The target is an octopus F5/8 type C domain-containing protein, possibly a single domain of it: MCSLIQDKTRVRVSSVLNRDVKQFGKSGLFDCRDDTCWNSSEGTPQWILVDLGIQAEIKEIAISFQGGFAGKDCWIETSSSVNSNELKYLCKFYPEDNSTLQIFPLKESPTAQLIKIVFHTSTDFYGRIIVYKLDIIGVDLTEK

The starting binder is a nanobody, numbered sequentially along its chain: EVQLVESGGGLVQAGGSLRLSCVASGILSSSIYMAWYRQPPGNERDWVATIADDEYRYADSVKGRFTVSRDNAKNTLYLQMNSLEPEDTATYYCWDVRRGIWGQGTLVTVSS

In silico complex, binder last:
């Protein structure tokens, strides 16, 4: 099992605080810096859509928030297709409201290329989500 | 441009109290949306409390000991810290949620 985040991975997010993609955009999710993050706008729901660029068996999601701005009622959607219209609900998860790296194993271990992480509600009063790190752990299936 | 300046940190004995201030150089909106964080030495920045208008939330570790308040006339947010414990030792930061702006921090050291 290894990180599935690679150079070919592409990410979209629901919103960015003040539309400041340089400071608060999606690039802060994977750059291994403690001081960079994705910071959403107000409102619910918020989401991250990951296109791995490969077919993979997804084992777990690792995520760290800024405390006070964590997901509360959350779920995962996946698809083996590159077409986001084919995303299907997978499971719910409920983060703790702190800054630790939290691991969420996926019992079904689905085969997917697209993974959507939906933050339906937030621990913040106005629905903001702040994520410092996101990793997707599993098995790359594109060889063989 | 808004700048945030924290003050009021220092050395205090366990069981003691301190009041931190966060002064904004720009005009605070009548609709306040700010937070306090702390960073213990060698550790991550941890959430302490959020104020959103009339709503307050506190981390479990500080509930009942810490209180957030504000003085809009002075553009100041306060953190009253009571019953301090050695694990409260940290640099304390205020954070403007809408602008994504951090202050420079003020160090609180709680000796046993």
């Amino acid at each position: 099992m290894c990180s599935l985040i690679q150079d070919k991975t592409r990410v979209r997010v629901s919103s960015v605080l003040n539309r400041d993609v340089k400071q608060f955009g999606k690039s802060g999710l994977f750059d291994c810096r403690d001081d960079t993050c994705w910071n959403s706008s107000e409102g619910t729901p918020q989401w991250i859509l990951v296109d791995l660029g490969i077919q993979a068996e997804i084992k777990e999601i690792a995520i760290s928030f800024q405390g006070g701005f964590a997901g509360k009622d959350c779920w995962i959607e996946t698809s083996s297709s590159v077409n986001s219209n084919e995303l299907k609900y997978l499971c719910k998860f409920y983060p703790e409201d702190n800054s630790t790296l939290q691991i969420f194993p996926l019992k079904e271990s689905p085969t997917a290329q697209l993974i959507k992480i939906v933050f339906h509600t937030s621990t913040d009063f106005y629905g903001r989500i702040i994520v410092y790190k996101l990793d997707i752990i599993g098995v790359d299936l594109t060889e063989k | 441009e808004v700048q945030l300046v924290e003050s009021g940190g220092g050395l205090v004995q366990a069981g003691g109290s301190l009041r931190l201030s966060c002064v904004a150089s720009g005009i605070l909106s009548s609709s306040i949306y700010m937070a306090w964080y702390r960073q213990p030495p060698g550790n991550e920045r941890d959430w302490v409390a959020t104020i959103a208008d009339d709503e307050y939330r506190y981390a479990d570790s500080v509930k009942g000991r810490f209180t957030v308040s504000r003085d809009n006339a002075k553009n100041t947010l306060y953190l009253q810290m009571n019953s301090l414990e050695p694990e409260d030792t940290a640099t304390y930061y205020c954070w403007d949620v809408r602008r994504g702006i951090w202050g420079q921090g003020t160090l609180v050291t709680v000796s046993s």

Every structure and outcome here reflects a computed picture of the interface, and none is a laboratory measurement.

Q: The binder's W95, in CDR3, packs against the target's Q66, F69 and I130. What does W95V do?

A: The variant is predicted to bind far more weakly than the starting design, and no reliable pose emerges. Valine is probably too small to cover the surface spanned by tryptophan's rings.

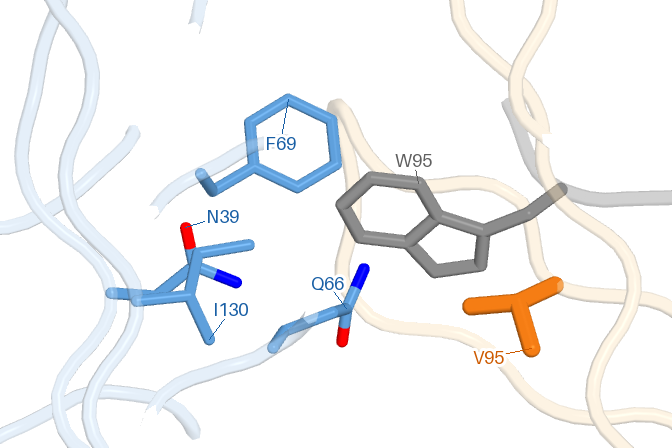
W95V is shown near the target's N39, Q66, F69 and I130, with the old side chain gray, the new one orange and target residues blue. Here and below, any dashes link polar atoms that lie close in one sampled model; only those that persist from model to model count as bonds in the text.

Q: Also in CDR3, the binder's V97 rests on the target's F69. How does V97L fare?

A: Predicted affinity is much lower, and the binder's placement is uncertain. Both side chains are hydrophobic, so leucine's extra length or different branching may be a poor fit beside F69.

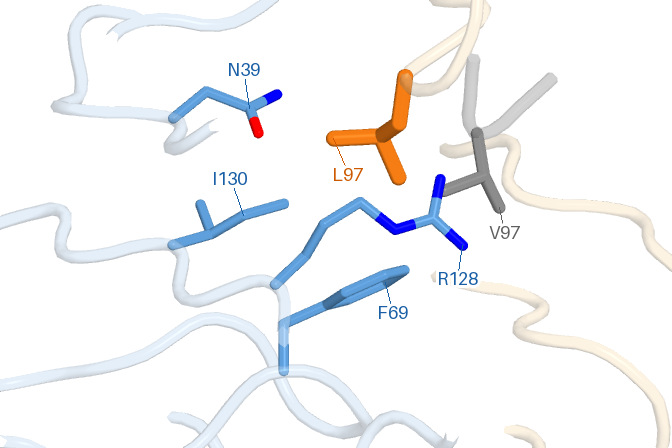
V97L is shown with the target's N39, F69, R128 and I130.

Q: The binder's A52, in CDR2, packs against target F125 and Y126, its V97 against F69, and its R99, in CDR3, only grazes F24. What follows from A52L, V97W and R99S together?

A: This variant is predicted to bind far worse, with no dependable pose. Enlarging two small packing residues could crowd the target's aromatic rings, though the three effects cannot be separated.

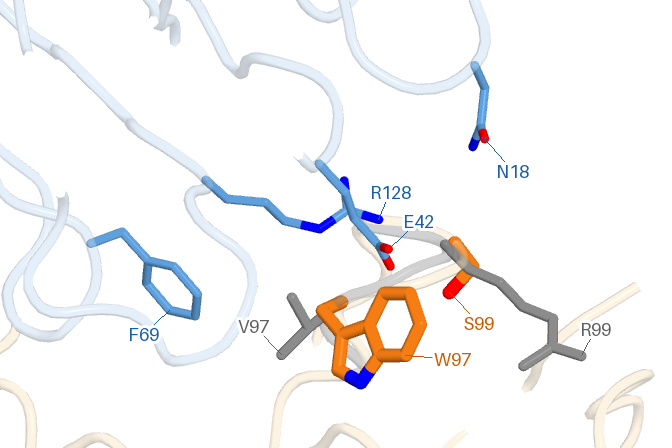
V97W and R99S, overlaid on the earlier pose, appear with target N18, E42, F69 and R128.

Q: The binder's Y33, in CDR1, packs against target F69, D124, Y126 and R128 and hydrogen-bonds to D124. Its A52 meets F125 and Y126. Its R98, in CDR3, forms a salt bridge with target E42 and a backbone hydrogen bond to N18, but lies near the like-charged R128. What about Y33M, A52S and R98P?

A: Predicted affinity is far lower, and the complex is too uncertain to read. Methionine lacks tyrosine's ring and hydroxyl, while proline has no charge and constrains the backbone. Either could matter, as could the more polar serine.

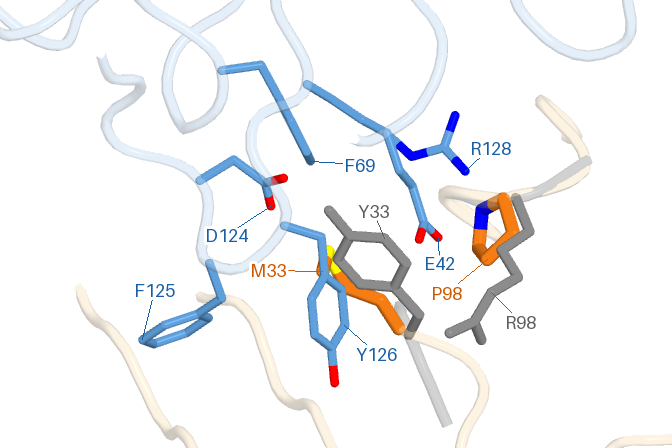
Y33M and R98P, overlaid on the earlier pose, appear with target E42, F69, D124, F125, Y126 and R128.

Q: The binder's R57, in CDR2, forms a salt bridge with target D97, hydrogen-bonds to the backbone of G68 and T123, and packs against T123 and F125. What if R57N joins Y33W, at the binder's contact with D124 and its neighbors, and R99K, beside target F24?

A: The variant is predicted to bind much more weakly and has no trustworthy pose. Asparagine lacks arginine's reach and charge, and tryptophan lacks tyrosine's hydroxyl. Both are plausible causes, but neither is isolated.

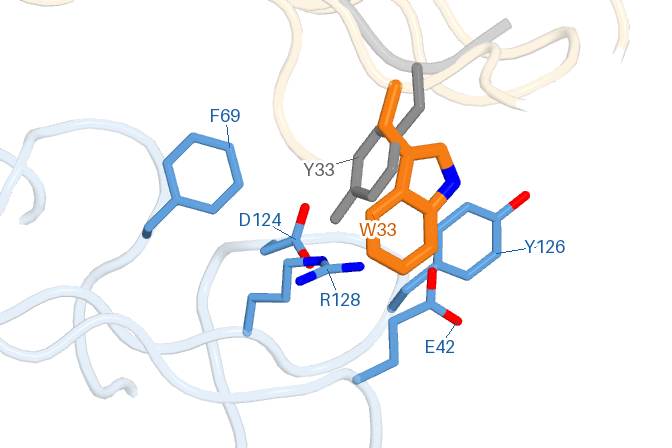
Y33W, overlaid on the earlier pose, appears with target E42, F69, D124, Y126 and R128.

Q: The binder's G100, in CDR3, makes only glancing contact with target L17 and F24. What does G100S do?

A: Predicted affinity is about the same, so the starting design remains the running best. Serine packs against F24. Elsewhere, the binder's R98 no longer sits close to target R128, and its W102 loses contact with Q66. These gains and losses may cancel.

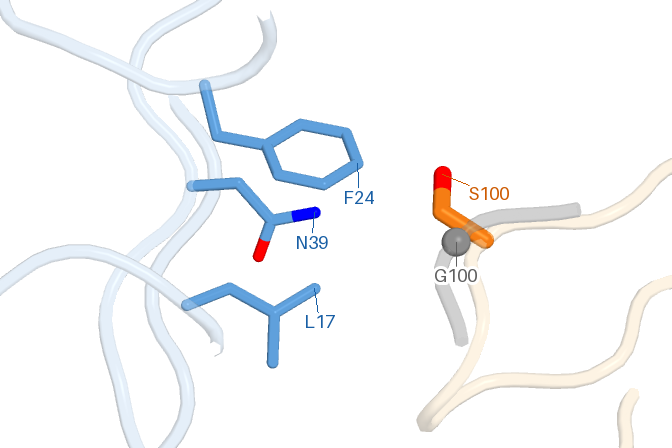
G100S is shown with target L17, F24 and N39.

Q: The binder's D53, in CDR2, hydrogen-bonds to target Y126, its R98 engages N18 and E42, and its R99 brushes F24. How do D53I, R98K and R99H fare together?

A: The combination is predicted to bind far worse, with no convincing placement. Isoleucine's side chain cannot hydrogen-bond, and lysine keeps arginine's charge but changes its geometry. Which substitution matters most is unresolved.

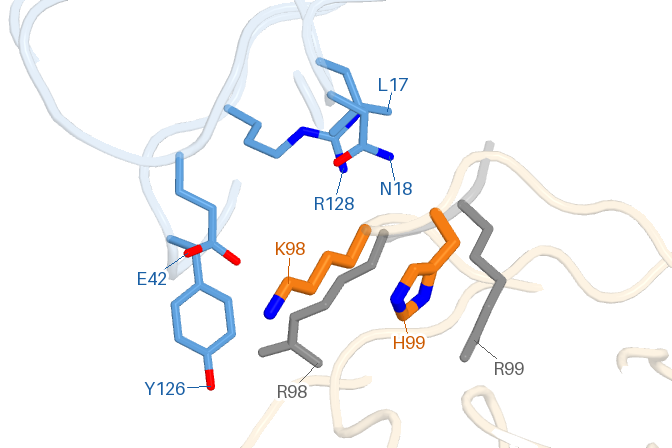
R98K and R99H are shown with target L17, N18, E42, Y126 and R128.

Q: What happens with G100N, where the binder's glycine lightly touches target L17 and F24?

A: Predicted affinity is much lower, and no reliable pose is found. A polar amide may suit these hydrophobic neighbors less well than serine's small hydroxyl, but no modelled contacts confirm that.

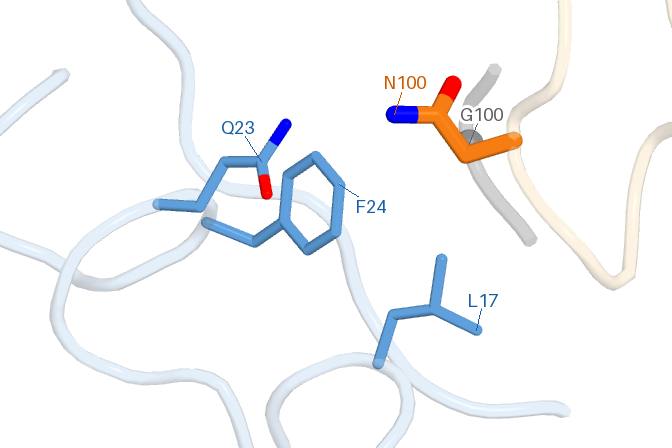
G100N is shown with target L17, Q23 and F24.

Q: The binder's E55, in CDR2, packs against target F125. What does E55R do?

A: The variant is predicted to bind more tightly and becomes the running best, so E55R is carried forward. Arginine packs against both F125 and Y126 and hydrogen-bonds to Y126. The binder's V97 also gains a backbone hydrogen bond to target R128, while its R98 is no longer close to that like charge. Arginine's long chain and flat, hydrogen-donating tip probably suit the aromatic pair.

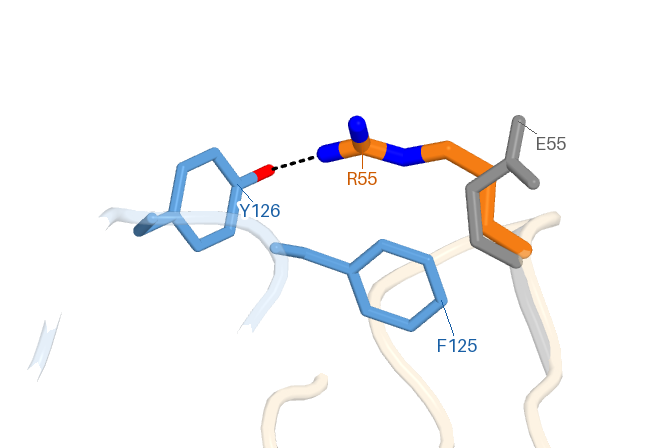
E55R is shown with target F125 and Y126.

Q: In the running best, the binder's D53 just brushes target Y126, its R55 engages F125 and Y126, and its V97 contacts F69 and R128. What follows from D53I, R55E and V97Y?

A: Predicted affinity is far lower than for the running best, and the pose is uncertain. Reverting position 55 presumably gives up its gain, and tyrosine at 97 may crowd F69, as suspected for leucine. The individual contributions are unknown.

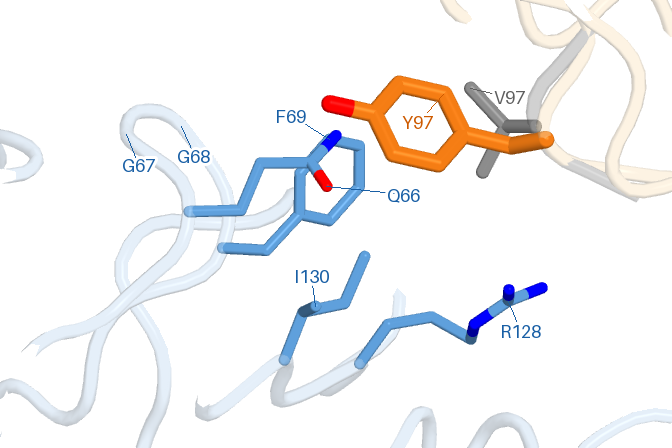
V97Y, overlaid on the earlier pose, appears with target Q66, G67, G68, F69, R128 and I130.

Q: The binder's R99 now skims target L17, N18 and F24. How does R99Q fare?

A: It is predicted to bind about as well and is not kept. Glutamine makes the same faint contacts, while the binder's E44 comes near the like-charged target D34. The positive charge at 99 seems to contribute little.

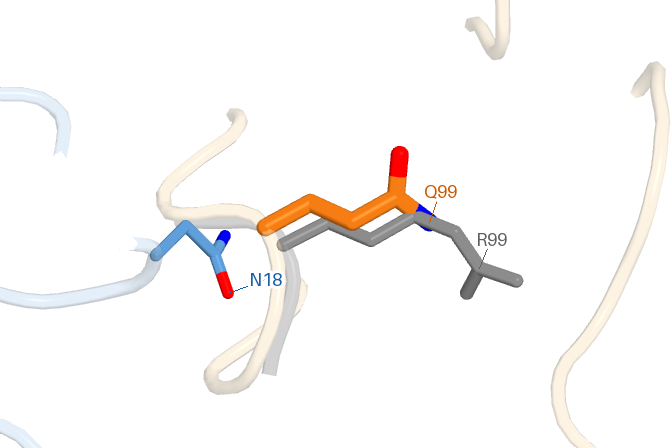
R99Q is shown with target N18.

Q: The binder's D53 has only marginal contact with target Y126. What does D53N do?

A: Predicted affinity is essentially unchanged, and the running best stands. Asparagine touches Y126 just as lightly, and the binder's R57 adds a hydrogen bond to target T123. With R55 present, position 53 apparently does not need its charge.

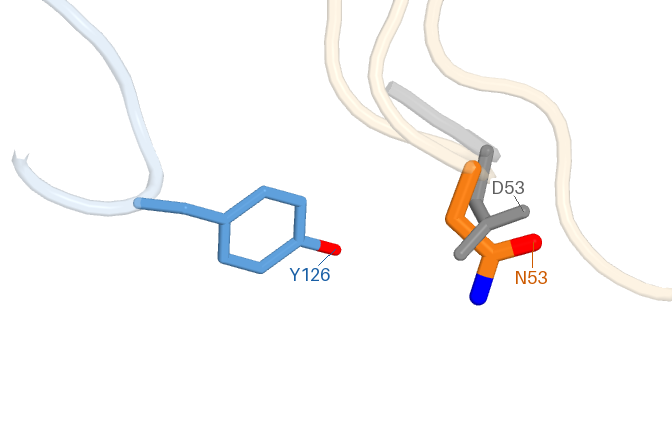
D53N is shown with target Y126.

Q: The binder's R55 packs against target F125 and Y126 and hydrogen-bonds to Y126. What about R55Y?

A: The variant is predicted to bind more weakly. Tyrosine keeps the packing against F125 but loses both interactions with Y126. Glutamate also engaged only F125, which suggests that reaching Y126 is arginine's advantage.

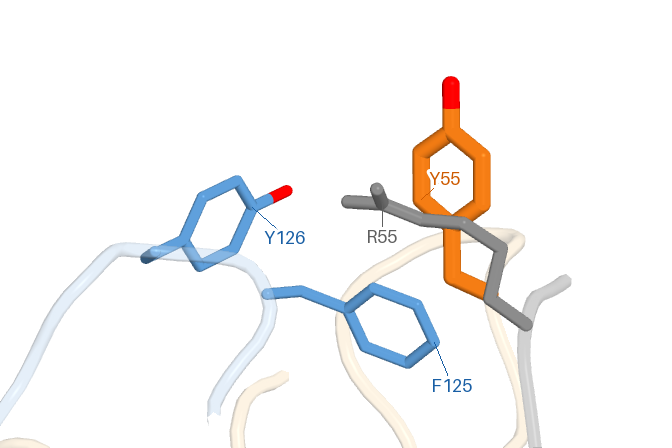
R55Y is shown with target F125 and Y126.

Q: The binder's Y33 now hydrogen-bonds to target D124 and packs against it and Y126. Its A52 and R55 both lie against F125 and Y126, with R55 hydrogen-bonded to the latter. What do Y33L, A52L and R55L do?

A: Together they are predicted to bind much worse, leaving no credible pose. Leucines cannot supply the side-chain hydrogen bonds of Y33 and R55, and one may be too bulky at 52. Hydrophobicity alone seems insufficient for this loop of the target.

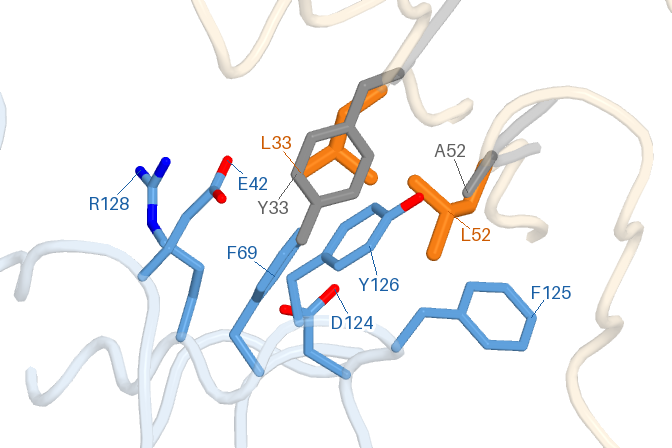
Y33L and A52L, overlaid on the earlier pose, appear with target E42, F69, D124, F125, Y126 and R128.

Q: The binder's Y33 contacts target D124 and Y126, its R98 engages N18 and E42, and its G100 grazes L17, Q23 and F24. How do Y33K, R98F and G100F fare?

A: Predicted affinity is far lower, and the binder cannot be placed with confidence. Losing the ring at 33, losing the salt bridge at 98 or adding a large ring at 100 could each be responsible.

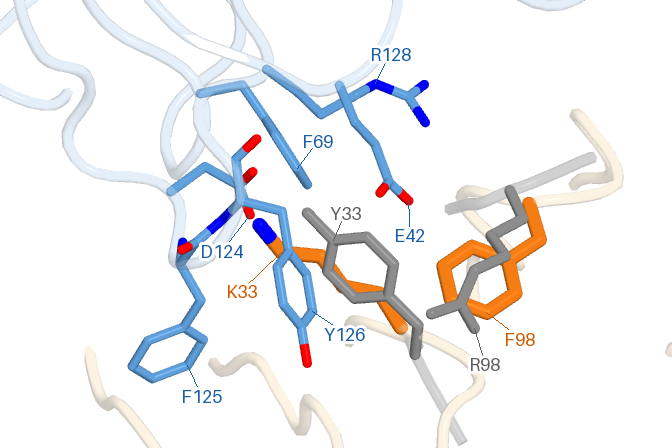
Y33K and R98F, overlaid on the earlier pose, appear with target E42, F69, D124, F125, Y126 and R128.

Q: The binder's T50, in CDR2, packs against target F125, its D53 brushes Y126, and its G100 lightly meets L17, Q23 and F24. What follows from T50V, D53N and G100I?

A: This variant is predicted to bind better and becomes the running best, with all three substitutions kept. Isoleucine packs against L17 and F24, while valine hardly touches F125 and asparagine still only brushes Y126. In the binder's framework, R45 and D46 gain hydrogen bonds to target S99, and D46 packs against target N98. The binder's Y33 stops packing against D124, and its R98 loses the hydrogen bond to N18.

Isoleucine's hydrophobic fit is a plausible reason for the gain. D53N alone made little difference, however, and neither T50V nor G100I is tested separately, so credit stays with the combination.

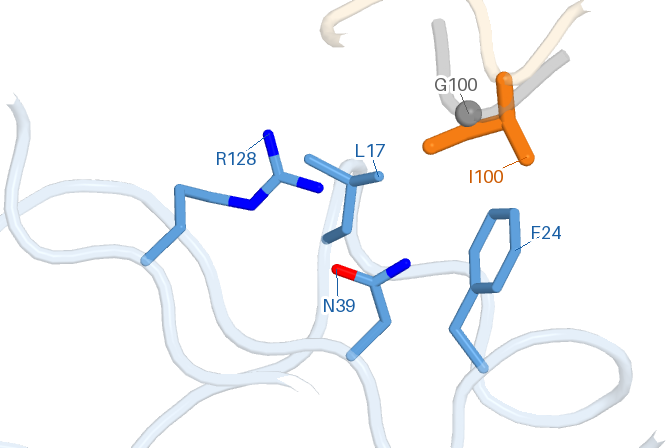
G100I is shown with target L17, F24, N39 and R128.

The best design overall carries T50V, D53N, E55R and G100I. It has a confidently modelled interface and is predicted to bind more tightly than the start: EVQLVESGGGLVQAGGSLRLSCVASGILSSSIYMAWYRQPPGNERDWVAVIANDRYRYADSVKGRFTVSRDNAKNTLYLQMNSLEPEDTATYYCWDVRRIIWGQGTLVTVSS

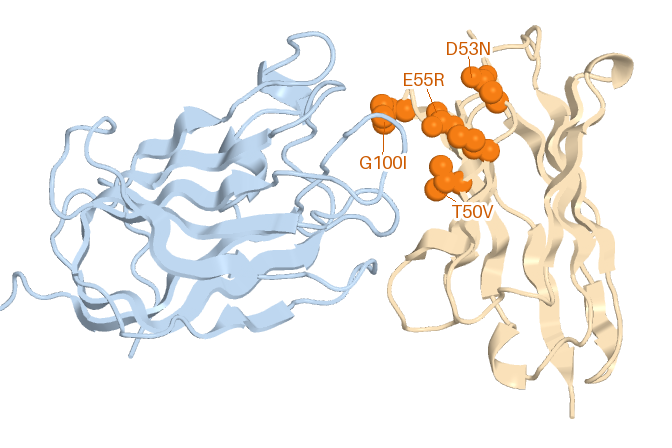
The whole final complex shows the target in pale blue, the binder in pale orange and the side chains that differ from the start as orange spheres.

Against this mostly loop-built site, the predictions favor tryptophan at binder position 95, packed against target Q66 and F69, and a compact valine at 97 beside F69. They favor arginine at 55, engaging both F125 and Y126. Isoleucine at 100 suits the target's L17 and F24, though its support comes from a combined variant.

The predictions also favor keeping the binder's Y33 for its hydrogen bond to target D124, a small A52 against F125 and Y126, and R57 and R98 for salt bridges to target D97 and E42, respectively. These four are only ever replaced in combinations, so their individual importance is inferred. The binder's framework residues Y37, R45, D46 and W47 add contacts with the target's Q66 to G68 and D97 to S99, but are untested. Binder positions 53 and 99 tolerate uncharged amides.

The clearest things to avoid, on these predictions, are shrinking the binder's W95 to valine, lengthening V97 to leucine, placing asparagine at 100 and trading R55 for tyrosine. Replacing several established contact residues at once also consistently lowers predicted affinity.